Interface mutations in a minibinder against the cobalt chelatase CbiK

The binder covered a mixed surface of helices and loops on CbiK, an anaerobic cobalt chelatase from Archaea. One part was a helical patch with a methionine set among lysines, another was formed by loops bearing aromatic and polar side chains, and a third was rich in aspartate and glutamate.

Target sequence: MSKKAILVISFGTSYNENREETIVPVEKAIAKEYPDREFRRAWTSKMIIAKLKKRDGEHIDYIDEAMDKLVAEGFDDVIVQSTHIMNGTEFDFVYNIVSKYKTQIPVIAIGRPLLTTDDDYDEVVANIANDLLPLAGKGALVLMGHGTEHYANATYSELQMKLFFAGYKDVYVTTVEGFPDFDNTLELMKDKGYKEVTVTPFMIVAGDHANNDMAGDDDDSLKSVLEKEGYKVNCVIKGLGSYPSFQRMFAEHAMKAEQI

Starting minibinder, 84 residues: MTEEEYIEKLFELLEELLELAEESGNPRLYNRVEDVIDAGKENPSELFDIAQDKLADFGGGDDNADVKEYMEDMADVFDEYEEQ

This is the structural model for those sequences.
């Protein structure tokens, strides 16, 4: 009889409230589709795992530890779904580690990040329009991602274009460390007549970056940059993992996982 | 390893990350790492905890592989020290 698992892999968070509001709901949405599979969790941040063990006495498996346990316990059919937004460095890391187990686990399938196919972008645009755009009222909505040096940073530009072509001209995508940056986004917003701007993270977990780089008091936070331009800024500190529509997307991706 | 060697290894990794932040033109990262280094110099036995508090969640989520690599290396140094 086949022994089956569903493994959900996240970067992790040291903030327990954020975990319960984002990571856990995504995990539950995925696990709900697999009542015949044992649910497992792993994280890819050794620093956060170490912090939780020291602070709380809690053990969270690192990705290779979780895979080793699946081998040792005789699982022969494993679906892996990460909670990543893009096909970037973190997903490559997950893929490479999991792939090492192909010789020990007969069936391994891996689901794709949130924004992989063209249909994924259309669905995210719809979710943004339905669940996030109302937060801005009549003002602009600015979605803040991290940005990356990986070529997957093009994902933010494609999302921006998809939003514009779908008719959502008052929604802007910006990043802390990539393109578009805050200055690029200010240029796009110039002379549009906005008085209020709502900012919210385009991140699964609304953690350190959302509290500091988006909503912080430093001169270079997104909030401060926008206030300096004369906007009234409303910060919505809520990660994408807290919205049922995005939770459902990860469950759908797990169901479309491809054997490696 | 001794506690002094452990702390020195952590500082070396943080100094390398600071150089990376400067070379890549990332002032947000640079300032964060500089704060960790400065605080750690005042409380060296707390250096790993300070780095966790200010950097552990920073490198995550969205593909800053270089920052993550340094966080992983510091965690490995910590694990080696604690397991002796």
């Amino acid at each position: 009889m086949s022994k089956k698992a569903i493994l959900v892999i996240s970067f992790g968070t040291s903030y327990n409230e954020n975990r319960e509001e984002t990571i856990v709901p995504v995990e539950k949405a995925i696990a709900k589709e697999y009542p015949d599979r044992e649910f497992r969790r792993a994280w890819t941040s050794k620093m956060i795992i170490a912090k939780l063990k020291k602070r709380d006495g809690e053990h969270i498996d690192y990705i290779d530890e979780a895979m080793d346990k699946l081998v040792a316990e005789g699982f022969d059919d494993v679906i892996v779904q990460s909670t990543h937004i893009m096909n970037g460095t973190e997903f490559d890391f997950v893929y490479n580690i999991v792939s090492k187990y192909k010789t020990q686990i007969p069936v391994i399938a891996i689901g794709r990040p949130l924004l992989t196919t063209d249909d994924d972008y259309d669905e995210v645009v719809a979710n943004i329009a339905n669940d996030l755009l109302p937060l801005a009222g009549k003002g602009a909505l600015v979605l803040m991602g991290h940005g990356t040096e990986h070529y997957a940073n093009a994902t933010y530009s494609e999302l921006q274009m998809k939003l514009f072509f779908a008719g959502y001209k008052d929604v802007y995508v910006t990043t802390v460390e990539g393109f578009p940056d805050f200055d690029n986004t200010l240029e796009l917003m110039k002379d549009k007549g906005y008085k209020e701007v709502t900012v919210t993270p385009f991140m699964i977990v609304a953690g350190d970056h959302a509290n500091n780089d988006m909503a912080g008091d430093d001169d270079d936070s997104l909030k401060s940059v926008l206030e300096k331009e004369g906007y009234k800024v409303n910060c919505v500190i809520k990660g994408l993992g807290s919205y049922p529509s995005f939770q459902r997307m990860f469950a759908e991706h797990a169901m479309k996982a491809e054997q490696i | 390893m001794t506690e002094e060697e452990y702390i020195e290894k952590l500082f070396e990794l943080l100094e390398e990350l600071l150089e990376l932040a400067e070379e890549s033109g990332n002032p947000r990262l640079y300032n964060r790492v500089e704060d960790v280094i400065d605080a750690g110099k005042e409380n060296p036995s707390e250096l790993f905890d300070i780095a966790q508090d200010k950097l552990a969640d920073f490198g995550g989520g969205d593909d800053n592989a270089d920052v993550k690599e340094y966080m992983e290396d510091m965690a490995d140094v910590f694990d080696e020290y604690e397991e002796q």

All structures and binding outcomes given here were predicted by computer, and none was measured.

In the starting model, the binder's third and fourth helices lay against target K46, M47, K51 and K54. The loop joining these helices approached target T89 and T148, while two arginines on the second helix faced target D208, D213 and D220. Each design was made from, and compared with, the best sequence up to that point, termed the parent. All mutations were in the binder.

1. With D57S+G59E, binding was expected to decrease sharply relative to the parent. Binder D57, late in the third helix, had hydrogen-bonded to the backbone and side chain of target S14 and rested against Y15 and I48. Binder G59 had only grazed target F11. The variant could not be placed reliably on the target, so its contacts were unknown. Serine may have been too short to replace the aspartate, or the new glutamate may have been poorly tolerated, but the pair did not separate these effects. The parent was kept.

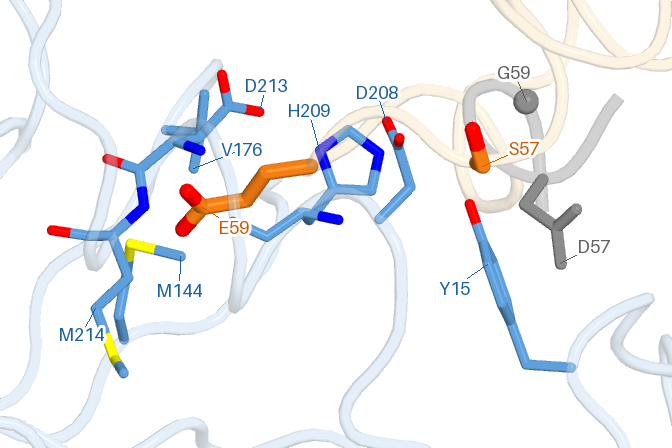
D57S+G59E overlaid on the parent's pose near target Y15, D208 and H209, with old side chains in gray, new ones in orange and target residues in blue. In every panel, a dashed line is a polar contact in that particular model; the discussion ignores those that don't recur across predictions.

2. When D57V was put into the binder, predicted affinity fell steeply. No dependable bound arrangement emerged, and the mutation was dropped. Valine is close to aspartate in size, but its side chain cannot accept hydrogen bonds from target S14, and its branching suits a helix poorly. The result suggested that nonpolar contact with target Y15 and I48 could not stand in for those polar interactions.

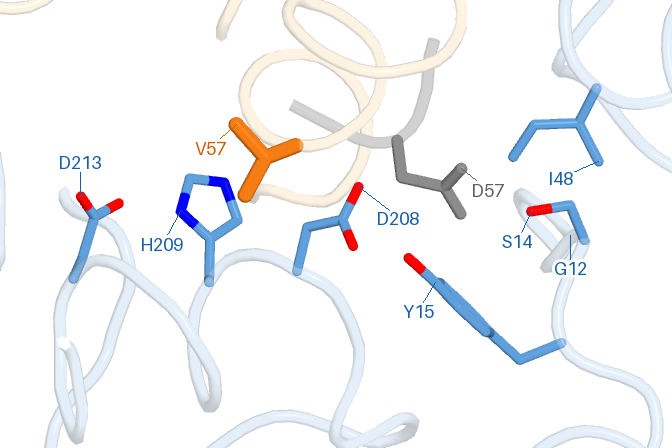
D57V with target S14, Y15 and I48.

3. Introduced into the parent, R28N+R32H was a roughly neutral change for predicted binding. On the second helix, binder R28 had formed salt bridges with target D213 and D220 and lain against V176, while binder R32 had paired with target D208. Afterwards, N28 offered a hydrogen bond to target D213 and H32 scarcely reached target N212. Binder D57 also came against the like-charged target D208. The lost salt bridges apparently added little on balance, as is common for ion pairs that compete with water. Neither mutation was carried forward.

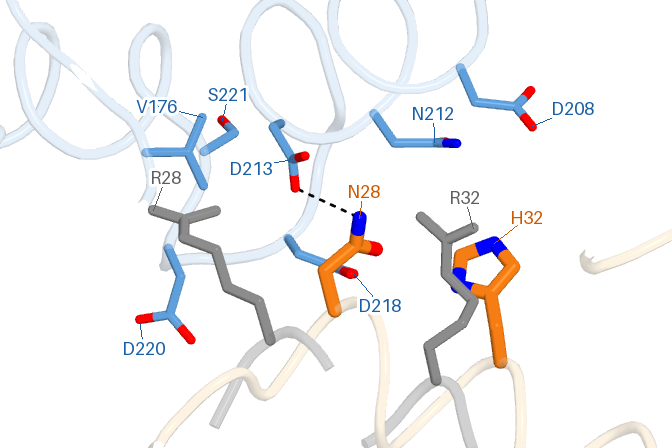
R28N+R32H with target D208, N212, D213 and D220.

4. Applied to the parent, R32K+D62R strongly disfavored modelled binding. Binder R32 had been paired with target D208, and binder D62, in the loop, had lightly touched target I85, H146, G147, T148 and Y156. The variant's position on the target was uncertain. Because lysine preserves the positive charge, and design 3 had given up that salt bridge at little cost, the bulky charge reversal at position 62 was the likelier cause, although it was not tested alone. The parent was unchanged.

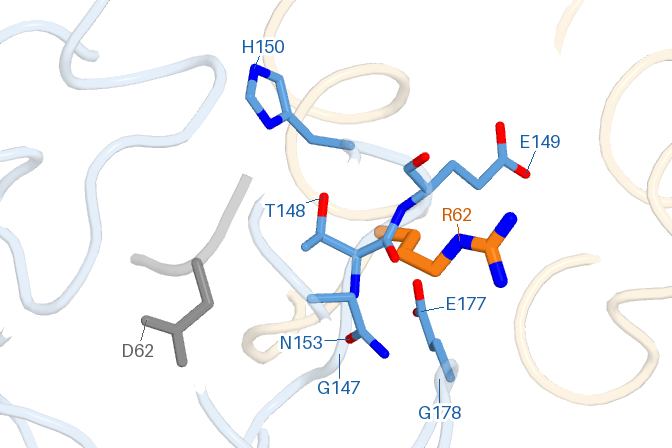
D62R overlaid on the parent's pose near target T148, E149, H150 and E177.

5. The D49V+G59W variant was built from the parent and was predicted to be much the weaker binder. On the third helix, binder D49 had formed a salt bridge with target K54, which valine cannot make. Tryptophan put a large, rigid ring where binder G59 had just brushed target F11. Either change could have been responsible, and there was no trustworthy complex to distinguish them. Both were discarded.

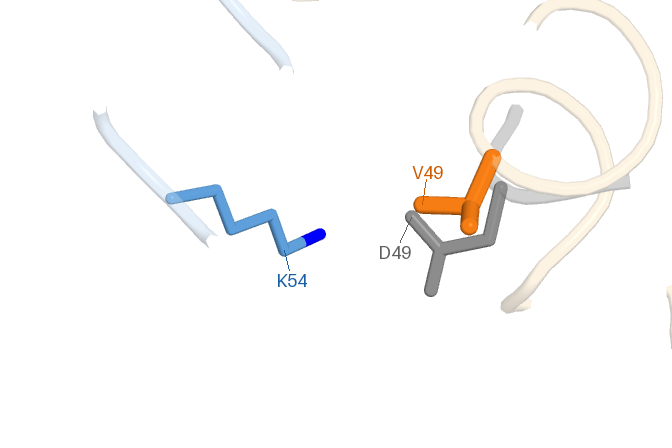
D49V overlaid on the parent's pose beside target K54.

6. Once D53G was made, binding was expected to decrease relative to the parent. Binder D53, in the middle of the third helix, had formed a salt bridge with target K51, whereas the variant had no well-defined placement. Glycine removes the charge and also tends to loosen a helix, so the cost may have come from the lost ion pair or from weaker support for neighboring interface residues. Aspartate was retained.

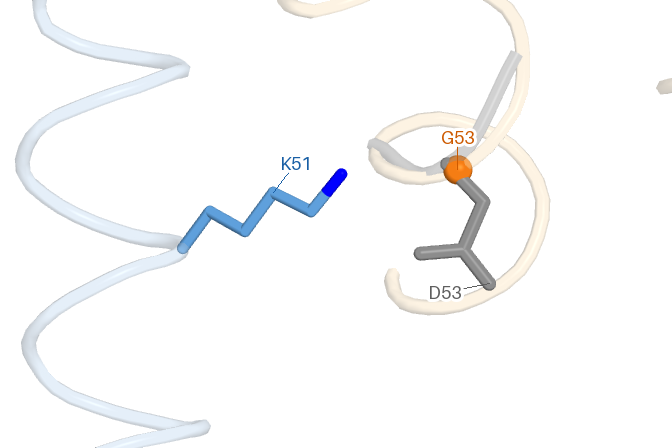
D53G with target K51.

7. Putting Q52D into the binder lowered computed affinity by a large margin. From the third helix, binder Q52 had hydrogen-bonded to the backbone of target M47 and nestled against M47 and K51. The variant gave no reliable contacts for comparison. Aspartate is shorter and lacks glutamine's amide donor, so it plausibly lost both the backbone bond and the packing, with no adequate return from the nearby lysine. The mutation was not kept.

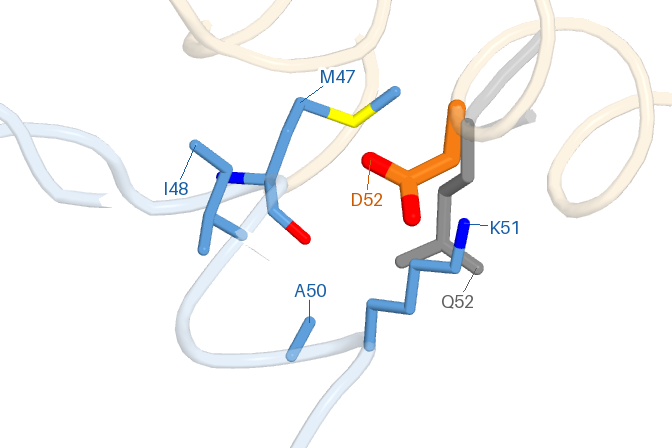
Q52D overlaid on the parent's pose near target M47, I48, A50 and K51.

8. Introduced together, F48I+D49Y was a major setback for predicted binding. The ring of binder F48 had rested on target M47, beside the salt bridge from binder D49 to target K54. No convincing complex was obtained for the variant. Aromatic rings pair favorably with methionine, and tyrosine cannot replace a negative charge, so both mutations may have contributed. The parent again stood.

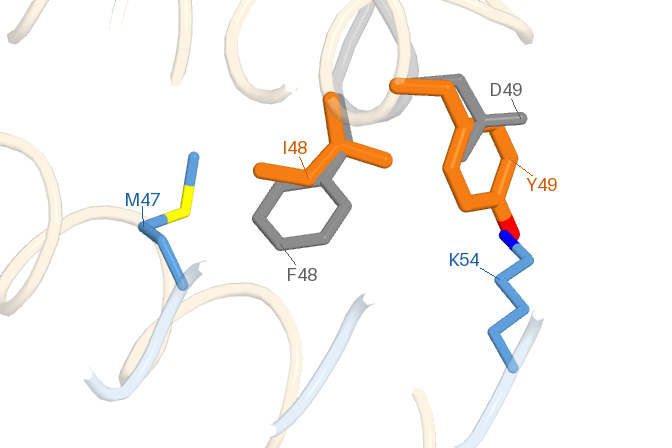
F48I+D49Y overlaid on the parent's pose beside target M47 and K54.

9. Applied alone, D49E was computed to disfavor binding heavily. Glutamate kept the charge with which binder D49 had engaged target K54 and added only a methylene group, yet the binder no longer settled into a clear position. Charge alone therefore seemed insufficient. A need for aspartate's particular reach or geometry would also fit designs 5 and 8, although the contacts could not confirm it. D49 remained in place.

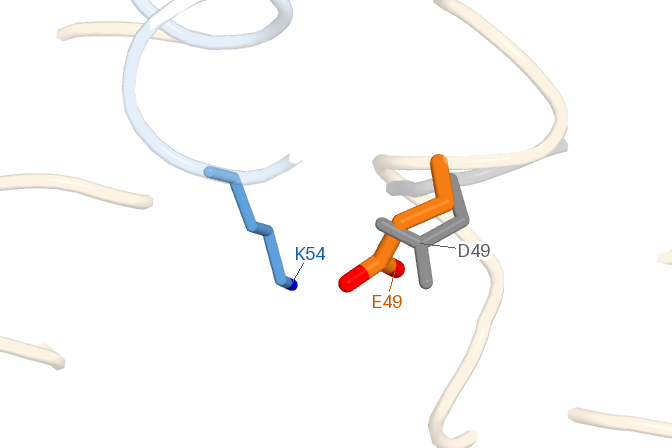
D49E overlaid on the parent's pose beside target K54.

10. The G61Y+M71E variant was predicted to be neither appreciably stronger nor weaker than the parent. In the binder's loop, G61 had skimmed target F11, H84 and H146, whereas Y61 lay against H146. On the fourth helix, E71 kept the contact that M71 had made with target M47. Elsewhere, binder R32 gained a salt bridge to target D213, and binder D63 a backbone hydrogen bond to target T89. Against this, binder F58 lost its backbone bond to target H209, binder K68 left target F11 and T44, and binder D62 neared the like-charged target E177. Gains and losses may have cancelled, and the pair was not adopted.

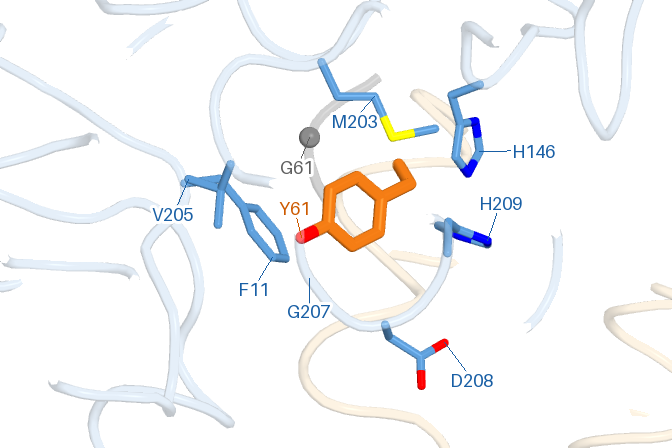
G61Y with target F11, H146 and H209.

11. With E72D in place, binding was expected to increase greatly relative to the parent. On the fourth helix, binder E72 had lain against target K46 and hydrogen-bonded to its backbone and to target Y62. D72 kept both interactions with K46 but not the bond to Y62, and binder K68 lost its salt bridge to target E90. These contacts did not explain the gain. One possibility was that the shorter, less flexible side chain held the same backbone group at a lower entropic cost. This design became the parent.

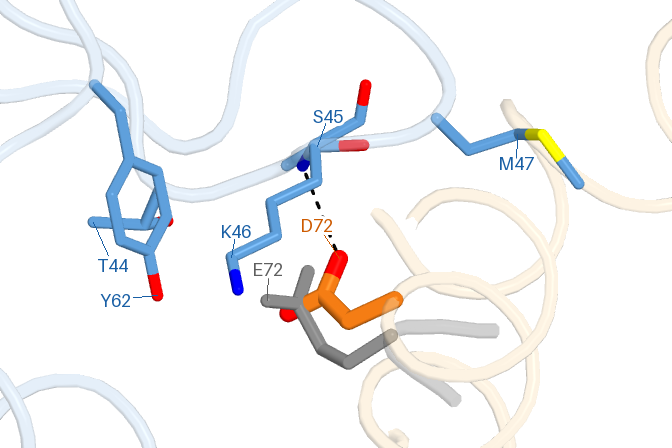
E72D with target K46, M47 and Y62.

12. When G60A+F78Y was added, predicted affinity rose. Binder G60, in the loop, had made only glancing contact with target F11 and H209. A60 sat against F11 and hydrogen-bonded through its backbone to H209. On the fourth helix, binder F78 had had no consistent target contact, and Y78 just reached target K54. The contacts pointed toward the alanine, whose methyl group could add packing and stiffen the loop, but neither mutation was tested separately. Both were carried forward with E72D.

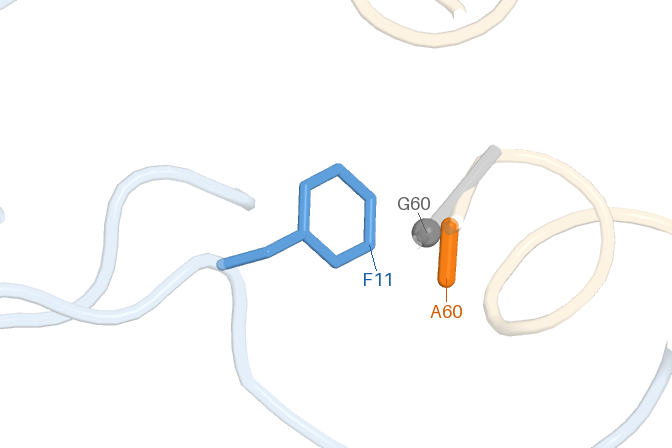
G60A with target F11.

13. Introduced into this parent, G59M was an improvement for modelled binding. At the end of the third helix, binder G59 had hardly touched target F11 and E90, whereas M59 packed against the F11 ring. The adjoining loop shifted its contacts: binder G61 and D63 gained backbone hydrogen bonds to target H146 and T89, respectively, while D63 lost one to target T148. Binder N64 lost contact with target E90 and H146, and binder D62 approached the like-charged target E177. A flexible, nonpolar side chain appeared to suit F11. Glycine was thus not required here, although the glutamate and tryptophan of designs 1 and 5 were hard to compare, having come with other mutations in an earlier parent. G59M was retained.

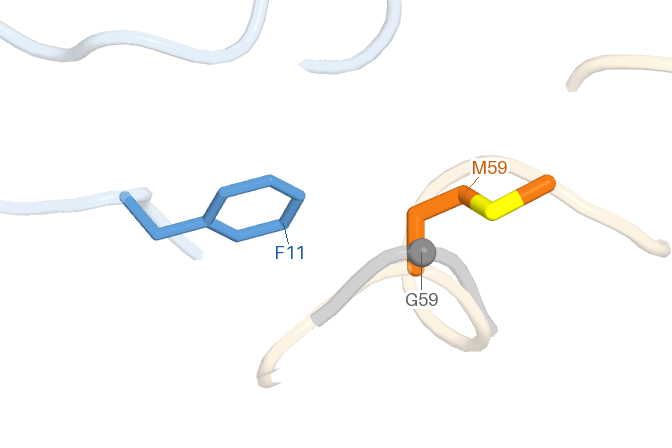
G59M with target F11.

14. Applied to the parent, F58M disfavored predicted binding. On the third helix, binder F58 had lain against target D208 and H209 and formed a backbone hydrogen bond to H209. M58 kept that bond but lost the packing. A salt bridge from binder D53 to target K51 and a hydrogen bond from binder D72 to the backbone of target K46 reappeared without making up the difference. The broad, flat ring probably covered this patch better than a slender chain could, and phenylalanine was kept.

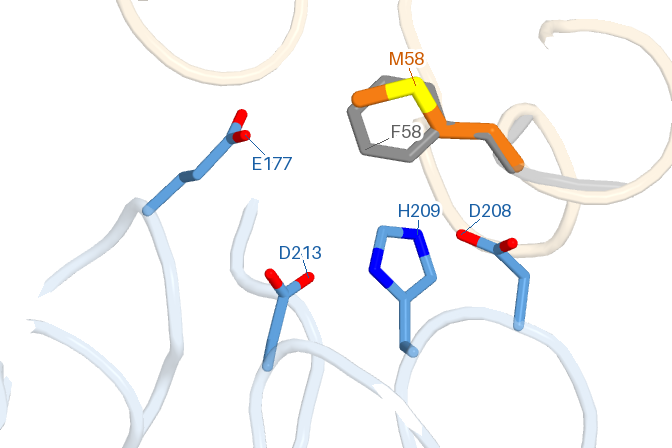
F58M with target E177, D208, H209 and D213.

The best sequence overall was design 13, which carried G59M+G60A+E72D+F78Y. Its interface was modelled with confidence, and it was predicted to bind far better than the starting minibinder.

Final sequence: MTEEEYIEKLFELLEELLELAEESGNPRLYNRVEDVIDAGKENPSELFDIAQDKLADFMAGDDNADVKEYMDDMADVYDEYEEQ

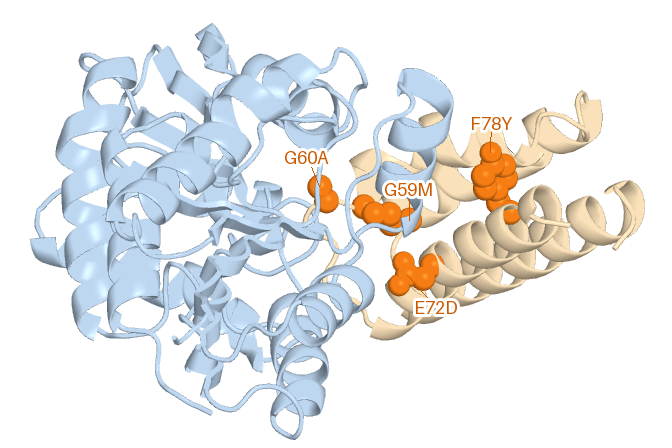
The final complex, with the target in pale blue, the binder in pale orange and the side chains of G59M+G60A+E72D+F78Y as orange spheres.

At the target's lysine-rich helix, the predictions favored a binder that surrounded target M47 with F48, Q52, A56, M71 and A75, and set aspartates beside the lysines: D49 at target K54, and D72 and D76 at target K46. Length mattered as well as charge, since aspartate was strongly preferred to glutamate at binder positions 49 and 72. Further along, they favored a hydrogen-bonding aspartate at binder position 57 for target S14, an aromatic ring at 58 for target D208 and H209, and methionine at 59 for target F11. Alanine at 60 also met F11, although it was favored only as a pair with F78Y.

The predictions argued against valine at binder position 57, aspartate at 52, methionine at 58 and glycine at 53, even though the D53 salt bridge was absent from the final model. Every design that replaced D49 was disfavored, and arginine at 62 was suspect on less direct evidence. Binder positions 28, 32, 61 and 71 appeared more permissive, as R28N+R32H and G61Y+M71E each left predicted binding about level.